A phenylalanine near the end of a short helix is the most distinctive residue of this site on the phosphate ABC transporter substrate-binding protein from Oxalobacteraceae. The binder is an 80-residue helical miniprotein. All structures and outcomes described here are predicted by computation, and none has been measured.

Target sequence: MKKSITGLIISLSLCVIYNPVWADFVVVVNPKSPTTAISKDQIAQYFLGNTSTFTPIDLAEGSPIRVEFYKTITDKDPSQVRAIWSKLVFTGKAKPPKQFSSSDEVKKQVGSDINAIGYIEKAAVDSTVRVIYPAN

Starting binder sequence: SDLKDELIKRFRKKVKKLKKLLKEAKRSGDEEALRRVRRLKEQMLEQLEFLREMYAVDPNKEFVEKLDELIKELKKIMSD

Modelled complex:
């Protein structure tokens, strides 16, 4: 009665098969930014319209990690984010954030602007940006 | 939705006010007023084009079509 090892190996194989490659995100700032630590709640404020400290650099609606970013950071779905930004932009309380189609474009913007904050695929990280979230 | 209808209503009111301000600025020959009208036009275009891009993924095209009408109307204001 020793079927347990075979069943365990099959289960591990299924776990590997059901781990599709998807992009996890990281939050990045300019390497020269004086900011060394940032909370999840502060990131949420920047991407929901508080642009006084950092200028948010957003990904376009079709980007694979955008839904995950806003859900993880702000606990909001796309329609909630659109409603918040629609009101802020219409009332002039926030400038429309620039939106880009790729992590490469976001890196270019963040790398050229000391006040920029963006999010990119973790696999896209290089020396042109500095990861500020998650910490460590 | 109520937000979409309210946004269209308010932008239509803003465009009507901008046309009125343009007419007054032209009548008076006030160059500063003309520059202000141009700045307000460009600000509204930026806002409308941002909304259009955000809602481009919406399967119901009615709101985007109304935004496009407003953008077209606004581009005609002070067009050379």
């Amino acid at each position: 009665m020793k079927k347990s090892i075979t069943g365990l190996i099959i289960s591990l194989s299924l776990c590997v098969i059901y781990n599709p490659v998807w992009a996890d995100f990281v939050v990045v700032v300019n390497p020269k930014s004086p900011t060394t630590a940032i909370s999840k709640d502060q990131i949420a404020q920047y991407f929901l319209g508080n642009t006084s400290t950092f200028t948010p650099i957003d990904l376009a609606e079709g980007s694979p990690i955008r839904v995950e970013f806003y859900k993880t950071i702000t606990d909001k779905d796309p329609s909630q984010v659109r409603a918040i930004w629609s009101k802020l932009v219409f009332t002039g309380k926030a400038k429309p954030p620039k939106q880009f189609s790729s992590s490469d474009e976001v890196k270019k913007q963040v790398g050229s602007d000391i006040n920029a904050i963006g999010y990119i695929e973790k696999a896209a990280v290089d020396s042109t940006v500095r990861v500020i979230y998650p910490a460590n | 939705s109520d937000l979409k209808d309210e946004l269209i209503k308010r932008f239509r009111k803003k465009v009507k006010k901008l046309k009125k301000l343009l007419k007054e600025a032209k009548r008076s020959g006030d160059e500063e007023a003309l520059r202000r009208v141009r700045r307000l036009k460009e600000q509204m275009l930026e806002q409308l084009e941002f909304l259009r891009e955000m809602y481009a993924v919406d399967p119901n095209k009615e709101f985007v079509e109304k935004l496009d009408e407003l953008i077209k109307e606004l581009k005609k204001i002070m067009s050379d």

That phenylalanine, the target's Phe90, shares its helix with Arg82, Ala83, Trp85, Ser86, Lys87 and Val89, while Glu61, Lys95 and Pro96 lie in nearby loops. The binder's first helix gathers around Phe90, and its second runs past Pro96, Val89 and Arg82. Every mutation is made in the binder, on the current lead, which is initially the starting design.

For the variant Met54→Trp/Tyr55→His, the predicted verdict is strongly destabilizing for binding. In the binder's second helix, Met54 lies against the target's Arg82 and Trp85, and Tyr55 touches Arg82 and hydrogen-bonds to Ser86. The variant cannot be placed reliably on the target. A rigid indole may not fit where flexible methionine does, and histidine may fall short of Ser86, but the two effects cannot be separated.

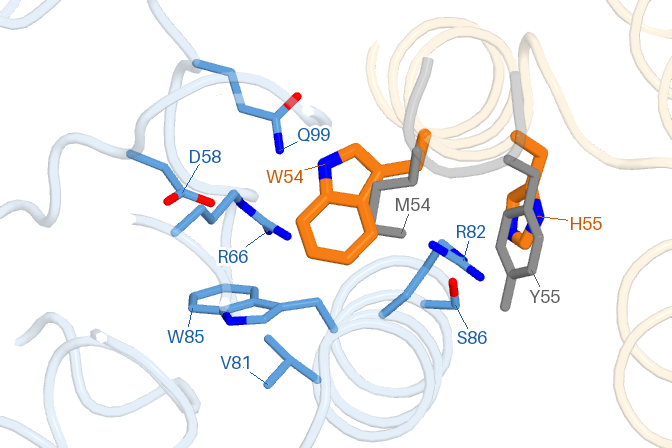
Met54→Trp/Tyr55→His near the target's Arg82, Trp85 and Ser86, with old side chains in gray, new ones in orange and target residues in blue. Dashes in these pictures mark polar contacts in a single prediction; the text goes by what most predictions agree on, which may be fewer bonds.

Leu3→Gln/Arg10→Phe/Tyr55→Glu is predicted to be sharply affinity-reducing. In the current lead, first-helix Leu3 rests on the target's Ala83 and Lys87, and Arg10 on Phe90. No dependable binding mode emerges for the variant. Polar groups replace both the leucine and the ring of Tyr55, so lost nonpolar contact is a plausible cause.

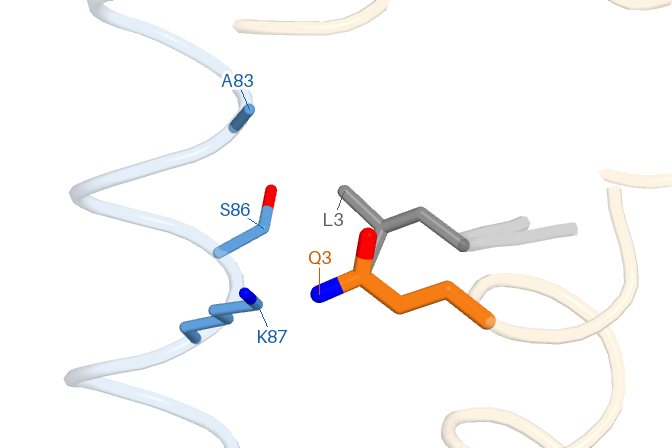
Leu3→Gln beside the target's Ala83, Ser86 and Lys87.

The expected outcome of Phe11→Tyr/Tyr55→Trp is a gain in binding. Tyr11, in the first helix, meets the target's Phe90 as phenylalanine did, and Trp55 preserves both the contact with Arg82 and the hydrogen bond to Ser86. Tryptophan offers a broader face to the arginine while remaining a hydrogen-bond donor, which may help, although neither mutation is tested alone. This variant becomes the current lead.

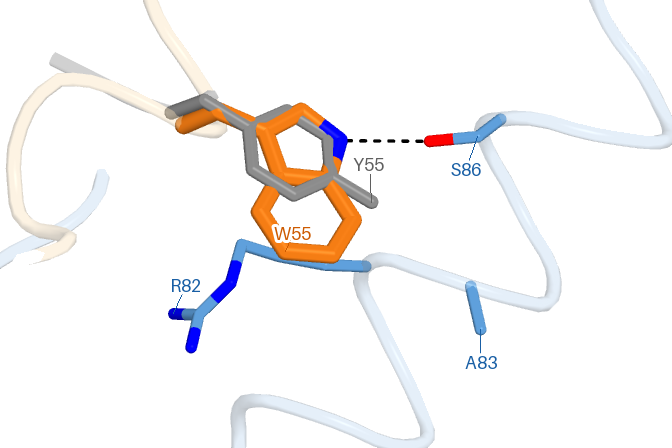
Tyr55→Trp with the target's Arg82, Ala83 and Ser86.

The binder carrying Leu3→Tyr/Tyr11→Met is predicted to bind far less well than the current lead. Tyr3 keeps the target's Ala83 but exchanges Lys87 for Ser86, while Met11 has no lasting contact with the target. Losing the ring-to-ring contact with Phe90 is a likely cost, though the tyrosine may contribute.

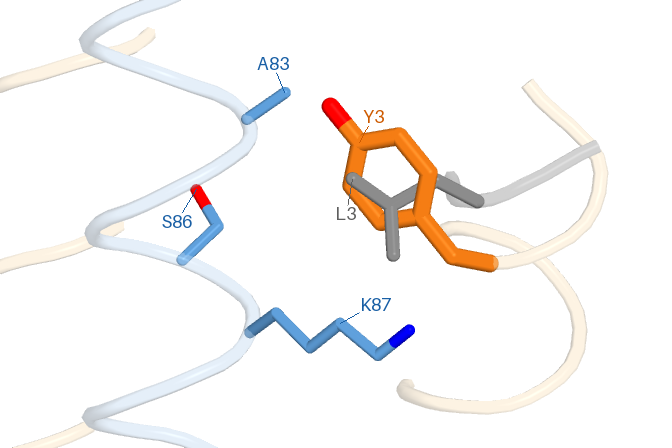
Leu3→Tyr against the target's Ala83, Ser86 and Lys87.

For Leu7→Phe/Glu46→Ser, the computed verdict is heavily destabilizing. First-helix Leu7 ordinarily touches the target's Phe90, and second-helix Glu46 lies along Pro96, but the variant finds no convincing placement. A phenyl ring could crowd the residues around Phe90, while serine gives up both reach and negative charge.

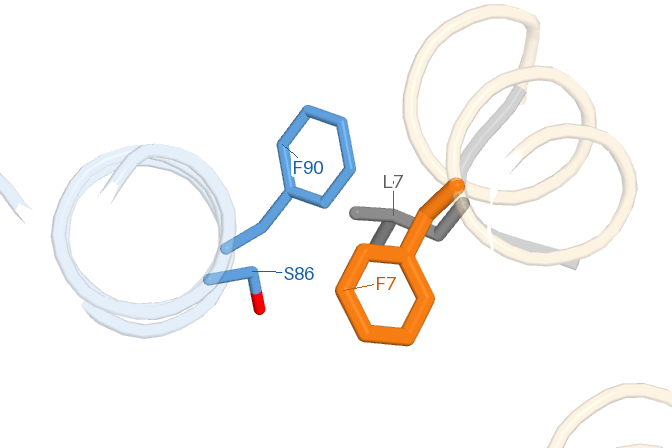
Leu7→Phe near the target's Ser86 and Phe90, with the variant overlaid on the earlier design's pose.

Lys14→Asn/Gln47→Glu is modelled as affinity-reducing. Lys14, in the first helix, only grazes the target's Phe90 in the current lead, and the shorter asparagine loses steady contact altogether. Glu47, in the second helix, retains Val89 and adds Pro96. Elsewhere the binder's Glu6 reaches Phe90, but Tyr11 leaves that ring and Leu3 leaves Ala83. The first helix appears to shift, and a new charge beside nonpolar Val89 may also be unfavorable.

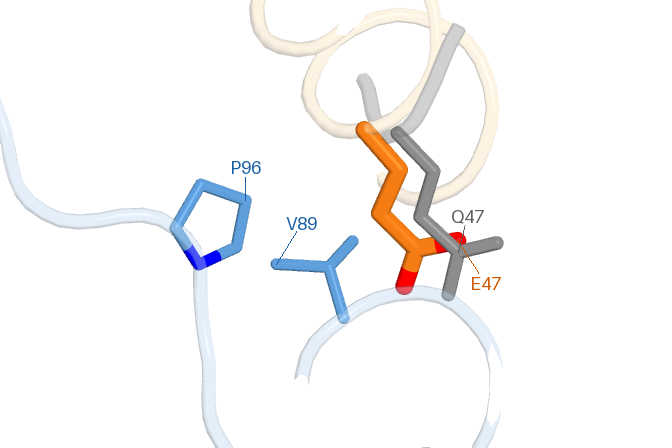
Gln47→Glu next to the target's Val89 and Pro96.

The predicted outcome of Leu7→Ile/Leu51→Glu is a large loss of binding. Ile7 still touches the target's Phe90, and Glu51, in the second helix, adds a hydrogen bond to its existing partner Ser86. However, the binder's Leu3 moves from Lys87 to Phe90, and Met54 loses Trp85. A hydrogen bond may not repay the cost of drawing a carboxylate out of water into a leucine's place, and the altered branching at position 7 could also disturb the fit.

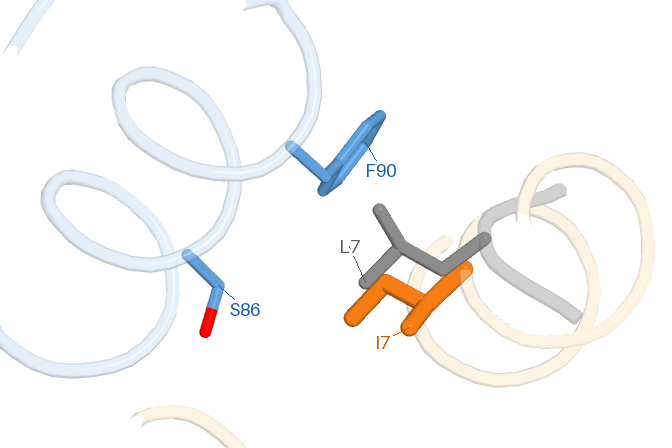
Leu7→Ile with the target's Ser86 and Phe90.

With Arg10→Ser/Tyr11→Trp/Met54→Trp, the binder is expected to fall far short of the current lead. Two of these mutations alter residues touching the target's Phe90, and the other replaces the methionine lying against Glu61, Arg82 and Trp85. The resulting complex is too uncertain to interpret. Trp54 again accompanies a steep decline, which suggests, without proving, that this position has little room for it.

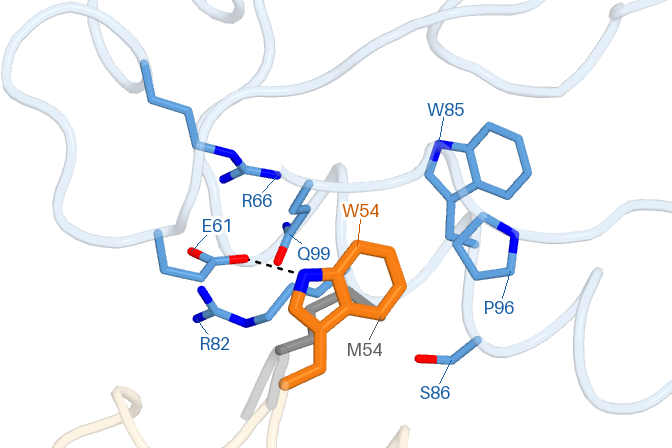
Met54→Trp among the target's Glu61, Arg82, Trp85, Ser86 and Pro96.

For Tyr11→Thr/Glu46→Gly, the predicted verdict is severely destabilizing. Thr11 scarcely reaches the target's Phe90, and Gly46 only brushes Pro96, whereas the original side chains rest against both. The interface thins on both helices, and glycine may also loosen the second. The current lead is retained.

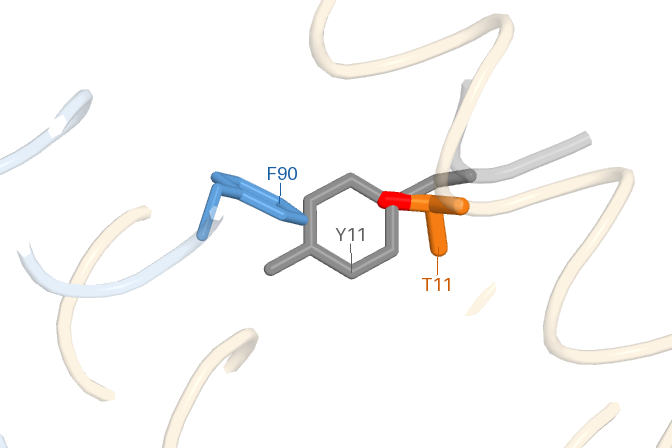
Tyr11→Thr opposite the target's Phe90.

Arg10→Asn/Arg52→Lys is computed to be affinity-enhancing. Asn10 touches the target's Phe90 as arginine did, and position 52, in the second helix, stays out of the interface with either side chain. The contacts do not explain the gain, although less positive charge near the target's lysine-rich site is one possibility. Both mutations are carried forward.

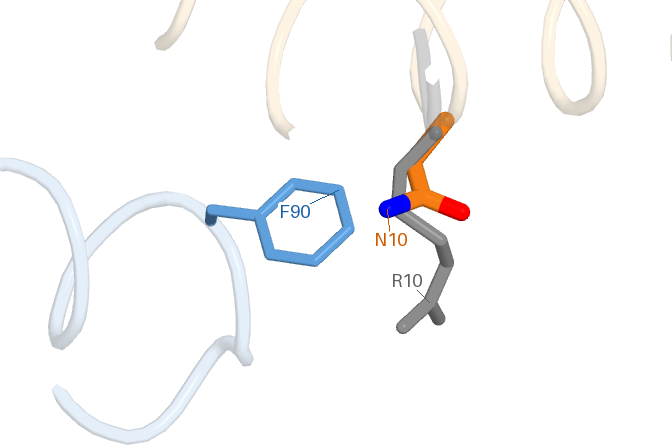
Arg10→Asn beside the target's Phe90.

The modelled outcome of Lys26→Arg/Glu46→Asp/Phe50→Thr is a gain in binding. Position 26, in the first helix, remains clear of the target. Asp46 trades the contact with the target's Pro96 for a salt bridge to Lys95. Nearby in the second helix, Thr50 keeps Val89 and Pro96 but gives up Trp85, Pro97 and Gln99.

Other binder residues gain contacts at the same time: Leu51 reaches the target's Val89, and Met54 reaches Pro96 and forms a backbone hydrogen bond to Arg82. Removing the bulky ring may let the helix settle closer, with the charge pair securing it, but credit belongs to the set. All three mutations enter the current lead.

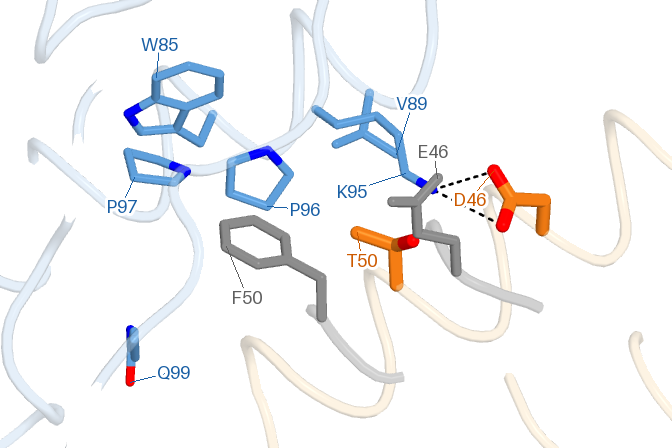
Phe50→Thr and Glu46→Asp with the target's Trp85, Val89, Lys95 and Pro96.

The binder carrying Lys19→Arg/Lys66→Gly is predicted to match the current lead. These positions, in the first and third helices, have no persistent contact with the target before or after, consistent with the small effect. Neither mutation is kept.

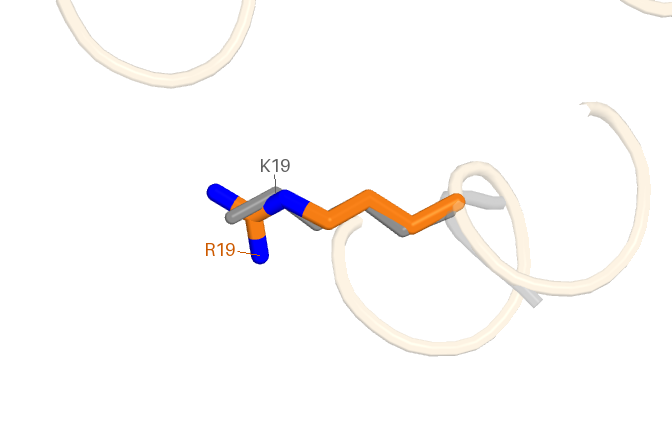
Lys19→Arg, with no target residue near enough to be drawn.

For Lys14→Met/Gln47→Leu, the expected verdict is strongly destabilizing. Met14 still lies against the target's Phe90 and Leu47 against Val89, but the hydrogen bond from Gln47 to the Val89 backbone disappears. Backbone carbonyls near a helix end often lack partners, and neither new side chain can donate a hydrogen bond. Nonpolar contact alone therefore seems insufficient for this pair of positions.

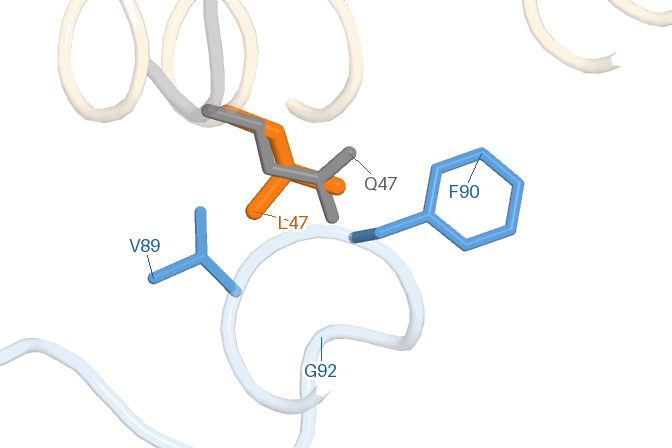
Gln47→Leu near the target's Val89, Phe90 and Gly92.

Asn10→Gly/Lys13→Leu/Pro59→Gly is predicted to be affinity-neutral. Gly10 makes only glancing contact with the target's Phe90, while first-helix position 13 and loop position 59 remain off the interface. The binder's Asp58 gains a salt bridge to the target's Arg82, and Met54 loses Pro96. These changes may offset one another, and position 10 appears to need little side chain. The current lead stands.

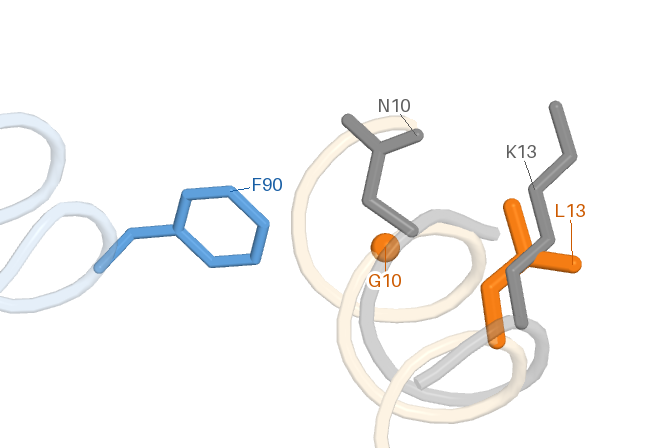
Asn10→Gly and Lys13→Leu near the target's Phe90.

The computed outcome of Leu3→Phe/Lys14→Arg is no real change in binding. Phe3 keeps the target's Ala83 and Lys87 and adds Ser86, while Arg14 stays on Phe90 and hydrogen-bonds to its backbone. The added contacts bring no net benefit, so the pair is not adopted. Tolerance of a ring at position 3 also suggests that Met11, or the hydroxyl of Tyr3, lies behind the earlier decline with those residues.

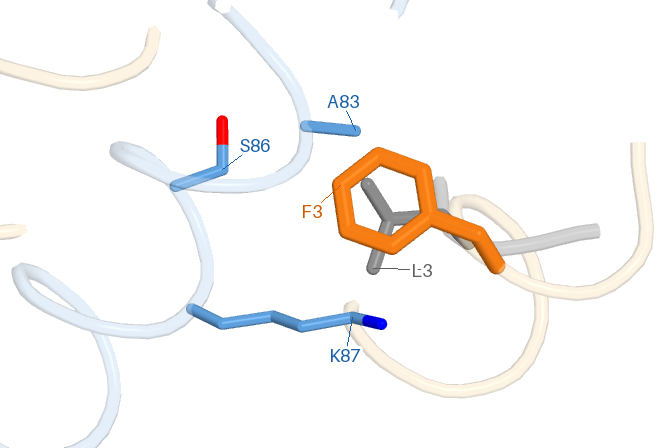
Leu3→Phe against the target's Ala83, Ser86 and Lys87.

With Met54→Pro/Val57→Ala, the binder is predicted to underperform the current lead by a wide margin. Met54 spans the target's Arg82, Trp85, Ser86 and Pro96 and makes a backbone hydrogen bond to Arg82, while Val57, in the following loop, touches Glu61. The variant has no trustworthy bound arrangement. Proline removes the long side chain and probably distorts the helix, and alanine may compound the loss.

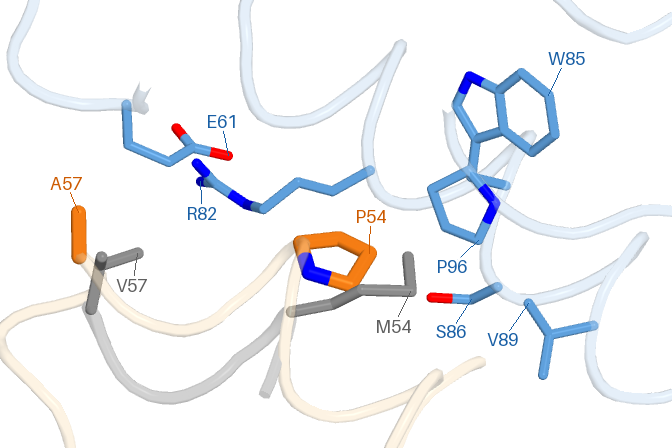
Met54→Pro/Val57→Ala with the target's Glu61, Arg82, Trp85, Ser86 and Pro96.

The best design overall therefore carries Arg10→Asn/Phe11→Tyr/Lys26→Arg/Glu46→Asp/Phe50→Thr/Arg52→Lys/Tyr55→Trp. It is predicted to bind far better than the starting design, and its interface is modelled with confidence.

Final binder sequence: SDLKDELIKNYRKKVKKLKKLLKEARRSGDEEALRRVRRLKEQMLDQLETLKEMWAVDPNKEFVEKLDELIKELKKIMSD

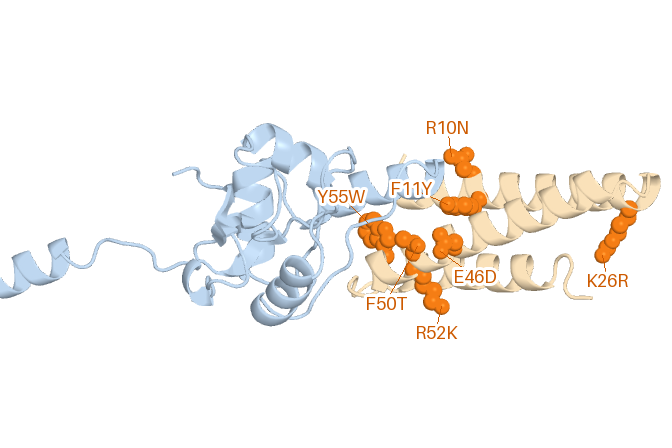
The whole final complex, with the target in pale blue, the binder in pale orange and side chains that differ from the start as orange spheres.

On the binder's first helix, the predictions favor enclosing the target's Phe90 with leucine at position 7, tyrosine or phenylalanine at 11, and a long basic side chain at 14. Position 10 can be small, and position 3 accepts leucine or phenylalanine against the target's Ala83 and Lys87. On the second helix, they favor aspartate at 46 for the target's Lys95, glutamine at 47 for the Val89 backbone, and compact threonine at 50 over Val89 and Pro96. Leucine at 51 and flexible methionine at 54 cover the target's helix, an aromatic hydrogen-bond donor at 55, preferably tryptophan, engages Arg82 and Ser86, and Val57 in the loop meets Glu61.

Because mutations always come in groups, the warnings are inferences. The predictions disfavor variants that remove or enlarge the ring at binder position 11, reshape Leu7, put serine or glycine at 46, place a carboxylate at 47, 51 or 55, make both 14 and 47 nonpolar, or replace Met54 with tryptophan or proline.